The target is a TIGR03086 family protein from Streptomyces, possibly a single domain. Its site combines helices rich in aromatic and aliphatic side chains with neighbouring loops.

Target: MRVAVSPLGASRAPDQGREARTIEEGAIIMTQDIQLLEKALTHTAQLLGNTTPGQYGLPTPCDDFDVRALANHMVAGNPYFATLAGGGAADFALFGQDNIGERQPGEVYAEGVKEALAAWQAEGALQRHMPLPGGGLGPRLADVYLLEAVLHGWDLATATGQDRAGDPDAVEAVFRRWYGNYPDAARPQTGLFGPAKAVAEDAPVLDRLAAYFGRTV

Starting minibinder, 67 residues: MKTRYEKAQEKKDIILEELDDDEDEDVIDDILEKIKKIDPNSYVEYKEKGLYSPEDIAYEIMDELLI

Backbone model:
């Protein structure tokens, strides 16, 4: 069963659509999606694990974030999406608190990955969707989470001088699912991304995706 | 100064509070006027996009915090 999540909490989200697929097809897709999430999240955890306090003040491709703020946002994403996977309300306060403290951010991120992957294996989690304005079903919540892991990994790698190619399987999946499928009219004008930017057609796949989401490559 | 995350939470709280008052036809106007006071740039965007349901506004707030 496909349902849109409600950022406001249970019972307020309209159930605008229902996928008629069999449970067997859903189970097959869940296995692939969990593997892709694990690959992306593990790769991004390694990038955070290689980040040092001396880098915290460096700018990132996200205009609002230095490296420390980006790392904190990334760390918060794991419990945020775990809650949404379970049908809970969006908890924006997670992003506004210090989730790292004096710890190494890759360690905190990796702990959150274990909890998030468990949440995403729960019944119904992979069938949850973002809502669309005016009704209907937006992207799957799992696809948003996968994009967050892959693209913020690229942002961090760019800021810290690490390899920014990403996990090949996760990057291919995110590129196929998102590139060209998010029109400018749907983009928030206040947020972490802007209008698509130009990049060479033969650039690395994740660089092309990052430019599509408003980064300067 | 309030961060984007504090503003997002305040906007969500505004929506929930106005829905609990359960007055229906004009609830979206009341929400938008309160949002205008704390986040006027988002108010302009929501009006330009024609976001006239509480759920549509809440979705936009989620999307502003991601990616």

All structures and binding changes here are computed, not measured. Each mutant is built on the baseline, the best design so far, and its substitutions are dropped unless it becomes the new baseline.

## Mutant 1

Binder R4 forms a salt bridge with target D64, Q9 grazes target F92, and E64 hydrogen-bonds to target T190. Is R4->L/Q9->Y/E64->Q bad news for binding?

Prediction: Yes, very bad news. The binder cannot be placed reliably; losing the salt bridge may contribute.

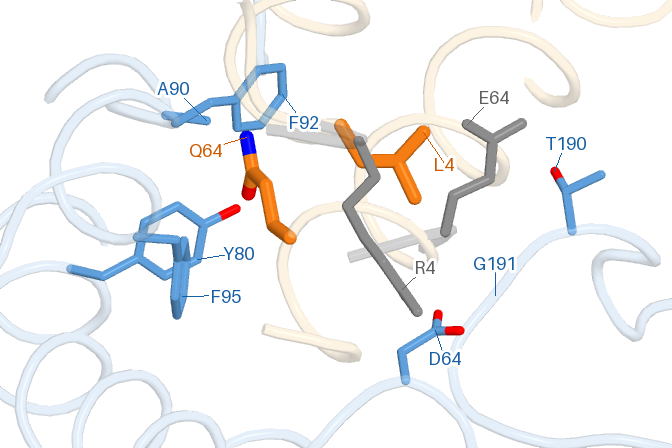
R4->L/E64->Q overlaid on the earlier pose near target D64 and T190, with old side chains gray, new ones orange and target residues blue. Only one of the repeated predictions is pictured each time, with dashes for its possible hydrogen bonds; only those that persist from model to model count as bonds in the text.

## Mutant 2

Binder A8 and L65 touch target F92, while E45 and K49 hydrogen-bond to a target loop's backbone. Is the interaction likely to be reinforced by A8->V/E45->D/K49->L/L65->T?

Prediction: No, likely undermined. No dependable pose emerges, so the cause is unclear.

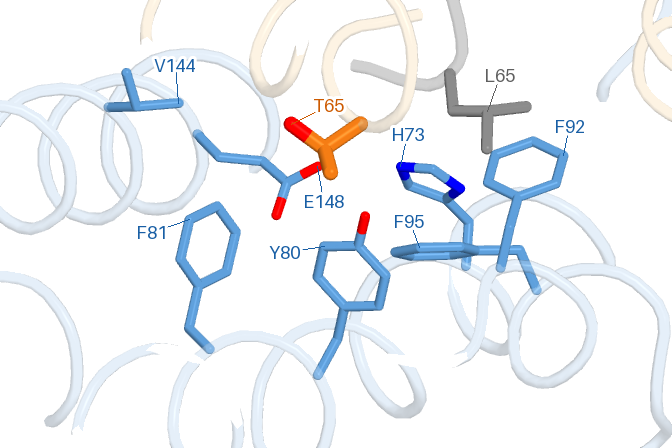
L65->T beside target F81, F92 and F95.

## Mutant 3

Binder E45 meets target P188, A58 target L8, and M62 target F92 and M130. Statement: E45->D/A58->I/M62->Y would impair recognition. True?

Prediction: True, severely. The placement is uncertain, but larger side chains at 58 and 62 may crowd the interface.

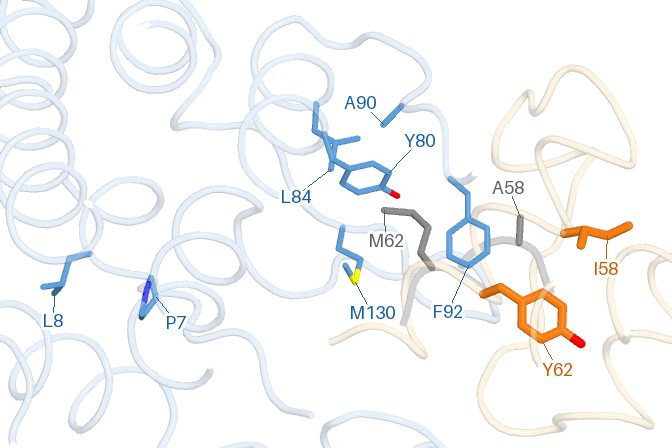
A58->I/M62->Y near target P7, L8, F92 and M130.

## Mutant 4

Binder D20 pairs with target R12, E45 hydrogen-bonds to the backbone of target Q189 and T190, and D63 to target Y182. Is D20->N/E45->L/D63->L bad news for binding?

Prediction: No, it's good news, and this becomes the baseline. The binder shifts, and N20 has no lasting partner. L45 lies along target A186 to P188, and L63 against target V144, W178 and Y182, a greasy patch that probably suits leucine better than a carboxylate.

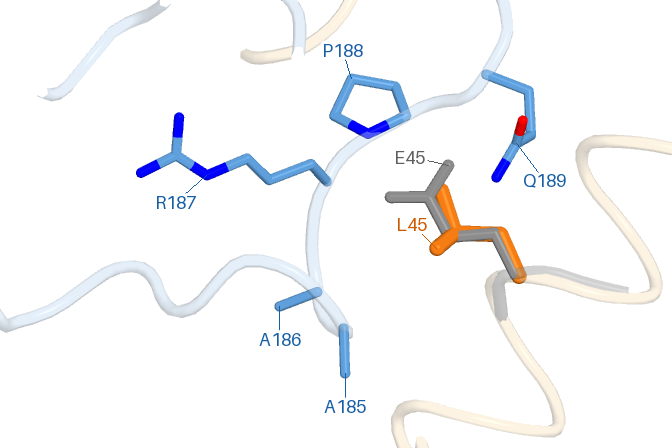
E45->L near target A186 to P188, with the old binder overlaid on the new pose.

## Mutant 5

Binder N41 brushes target Q189, D56 pairs with target R140, and E64 touches target P188. Is N41->Q/D56->P/E64->F likely to reinforce the interaction?

Prediction: No, likely much undermined, with no trustworthy pose. Proline cannot keep the salt bridge, which may be part of the cost.

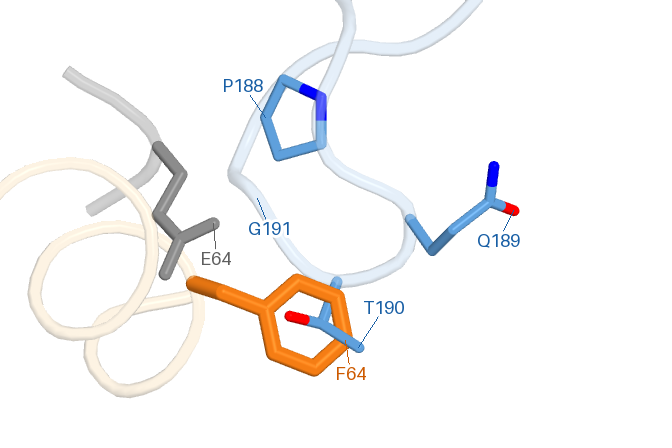
E64->F overlaid on the earlier pose near target P188 to G191.

## Mutant 6

Binder R4 pairs with target D64, and K12 hydrogen-bonds to target A90's backbone. Y59 touches target R140 and V144, and M62 target F81, L141 and V144. Statement: R4->K/K12->M/Y59->E/M62->L would impair recognition. True?

Prediction: Not true; recognition would improve, and all four enter the baseline. In a shifted pose, K4 keeps the salt bridge, M12 meets target F92, and L62 target Y80 and F92. E59 pairs with target R140 and hydrogen-bonds to target Y182. Matched charges beside hydrophobic packing plausibly help, though no substitution is tested alone.

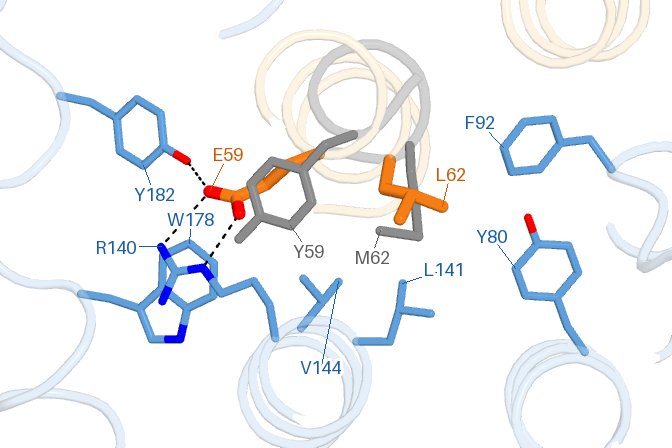
Y59->E/M62->L among target Y80, F92, R140 and Y182.

## Mutant 7

Binder A8 and L65 rest on target F92, while A58 has no lasting partner. Is A8->G/A58->S/L65->V bad news for binding?

Prediction: No, it's very good news, and the baseline takes all three. The pose moves again: S58 touches target L132 and hydrogen-bonds to target P133's backbone. V65 stays on target F92, which G8 only skims. Binder Y5 regains a hydrogen bond to target H73, while K4 loses its salt bridge. Smaller side chains may let the binder settle around target F92 while serine secures the loop.

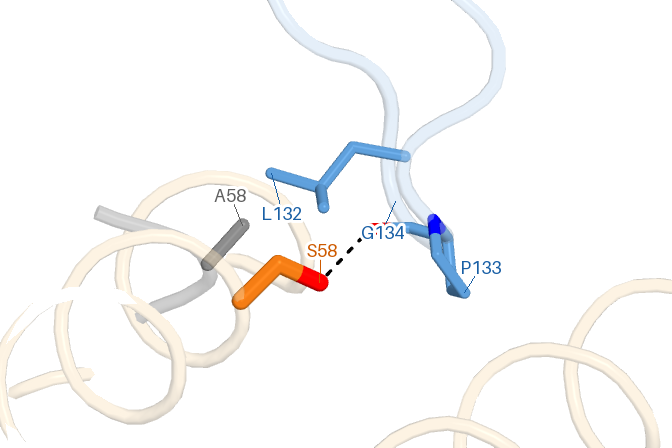
A58->S beside target L132, P133 and G134.

## Mutant 8

Binder K49 touches target A186, L62 target Y80 and F92, L66 target F81 and F95, and I67 target L147, E148 and F193. Is the interaction likely to be reinforced by K49->V/L62->V/L66->T/I67->D?

Prediction: No, likely badly undermined. No convincing complex forms. Polar replacements probably suit this hydrophobic surface poorly, and aspartate could repel target E148.

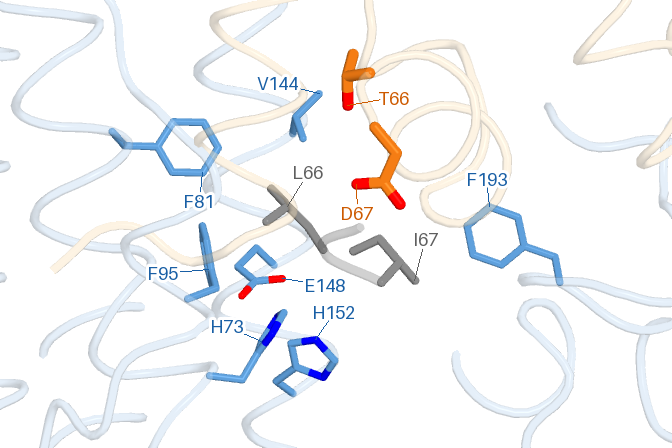
L66->T/I67->D overlaid on the earlier pose near target F81, E148 and F193.

## Mutant 9

Binder E60 hydrogen-bonds to target Y182, E64 touches target L192, and L66 and I67 meet the target's phenylalanines. Statement: E60->V/E64->W/L66->W/I67->Y would impair recognition. True?

Prediction: True, greatly. The rings may be too bulky, though there is no reliable pose to confirm it.

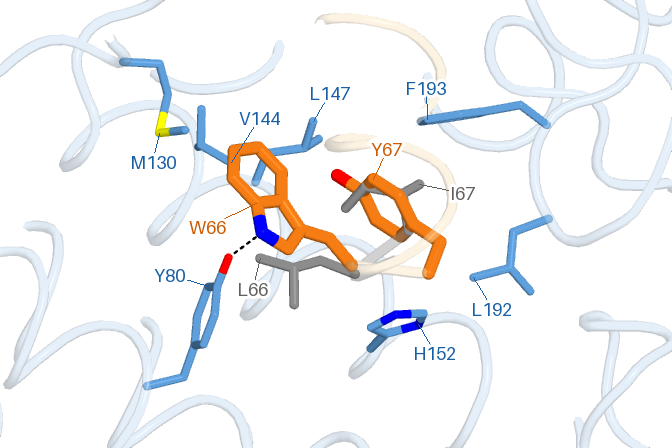
L66->W/I67->Y near target L147, H152 and F193.

## Mutant 10

Binder L16 touches target P133 and E55 target G135, while E18 makes no consistent contact. Is L16->A/E18->Y/E55->R bad news for binding?

Prediction: No, neither good nor bad, so the baseline stays. A16 still reaches target P133, Y18 remains unengaged, and R55 spreads over target G134, G135 and L137. This uncharged loop seems to tolerate either charge.

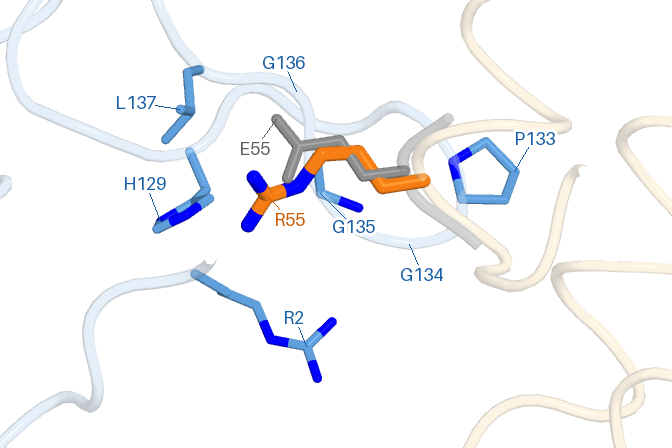
E55->R beside target G134, G135 and L137.

## Mutant 11

Binder M12 spans target F92, L132 and P133, E60 hydrogen-bonds to target Y182, and L62 meets target Y80, F92 and V144. Is M12->E/E60->A/L62->I likely to reinforce the interaction?

Prediction: No, likely undermined. E12 retains only target P133, A60 loses the hydrogen bond, and I62 merely grazes the site. Looser packing and the missing bond probably outweigh gains elsewhere.

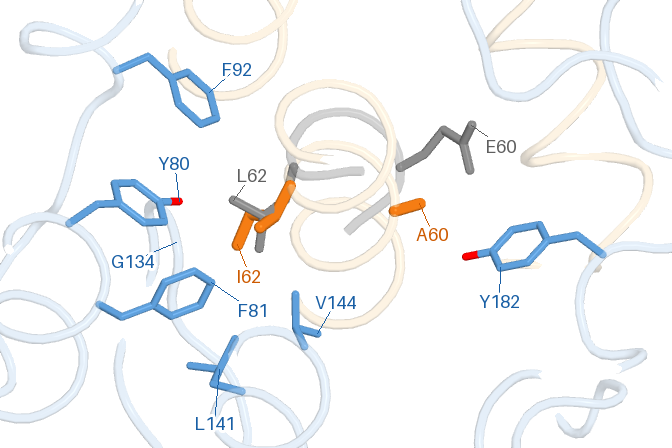
E60->A/L62->I near target Y80, F92, V144 and Y182.

## Mutant 12

Binder K4 brushes target F65, E59 pairs with target R140, and E60 hydrogen-bonds to target Y182. L66 sits against target F81 and F95. Statement: K4->F/E59->P/E60->V/L66->F would impair recognition. True?

Prediction: True, sharply, and the binder finds no clear position. Removing both carboxylates probably costs their polar contacts, and proline may distort the helix.

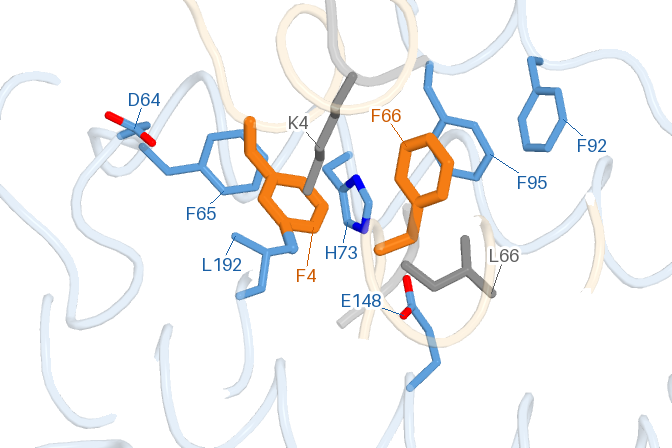
K4->F/L66->F near target F65, H73 and F95.

## Mutant 13

Binder Y5 hydrogen-bonds to target H73 and touches target F92, F95 and G96. S58 bonds to target P133's backbone, and E64 meets target L192. Is Y5->H/S58->P/E64->D bad news for binding?

Prediction: Yes, very bad news. The binder shifts, H5 moves to target F65, and positions 58 and 64 keep only glancing contacts. Losing the tyrosine's packing and both hydrogen bonds is a likely cause.

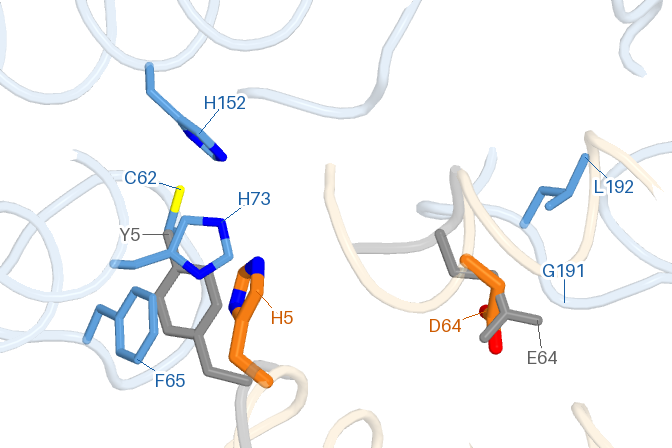
Y5->H/E64->D near target F65, H73 and L192, with the old binder overlaid on the new pose.

## Mutant 14

Binder L16 touches target P133, and E60 bonds to target Y182. L66 meets target F81 and F95, and I67 target L147 and F193. Is the interaction likely to be reinforced by L16->I/E60->D/L66->I/I67->N?

Prediction: No, likely heavily undermined. The pose is unresolved, but altered branching at 66 and a polar amide at 67 may spoil the fit.

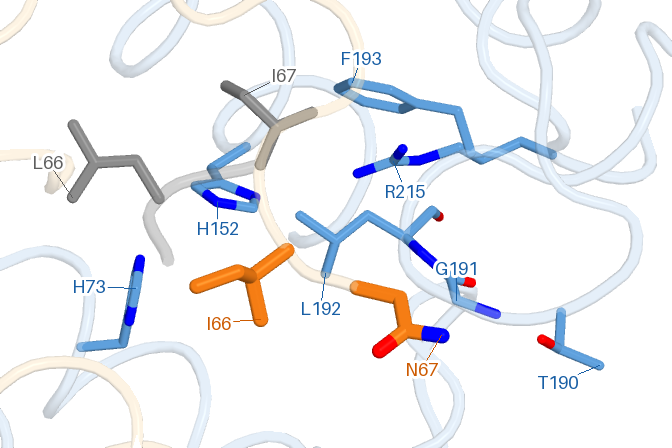
L66->I/I67->N overlaid on the earlier pose near target H73, H152, F193 and R215.

## Mutant 15

Binder M12 spans target F92, L132 and P133, L16 touches target P133, and L19 skims target G134. Statement: M12->F/L16->M/L19->Y would impair recognition. True?

Prediction: True, recognition would be impaired. M16 and Y19 touch target P133, but F12 keeps only target F92. The added bulk may drive the accompanying shift, in which binder E59 loses target R140.

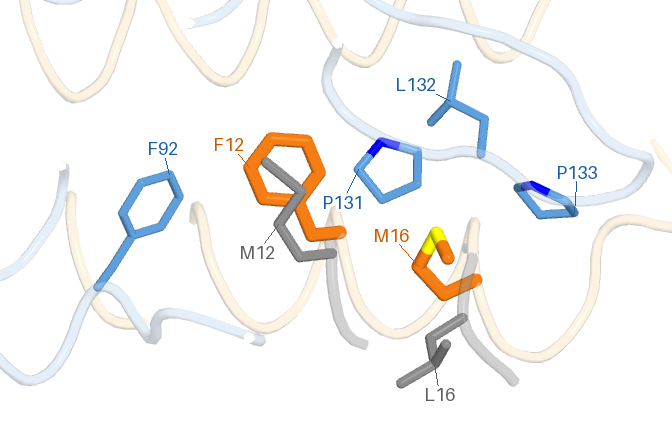
M12->F/L16->M beside target F92, L132 and P133.

## What does this target want?

The best predicted design is mutant 7, which also carries the substitutions of mutants 4 and 6 and is expected to bind far better than the start.

Its sequence: MKTKYEKGQEKMDIILEELNDDEDEDVIDDILEKIKKIDPNSYVLYKEKGLYSPEDISEEILLEVLI

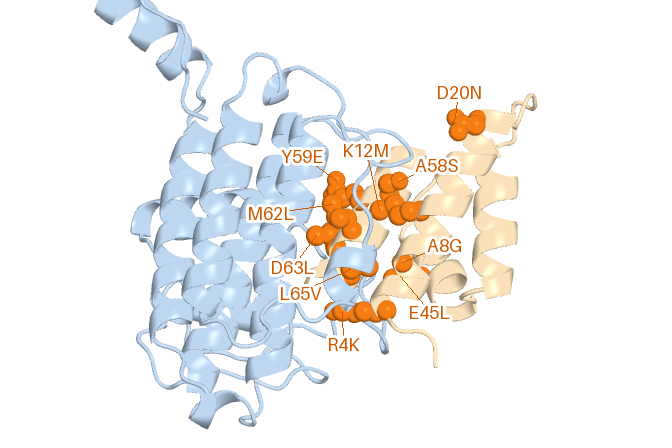
The final complex, with the target pale blue, the binder pale orange and side chains changed from the start as orange spheres.

The predictions favor an aliphatic face at the binder's C-terminal end: L62 against target Y80 and F92, L63 against target V144 and W178, L66 against target F81 and F95, and I67 against target L147 and F193. Around target F92, they favor compact G8 and V65 with a flexible M12.

The favored polar residues have specific partners: Y5 with target H73, S58 with target P133's backbone, E59 with target R140, and E60 with target Y182.

The predictions argue against polar or aromatic replacements at binder 66 and 67, charge at 12, and prolines in the last helix. Because substitutions always come in groups, each preference remains an inference.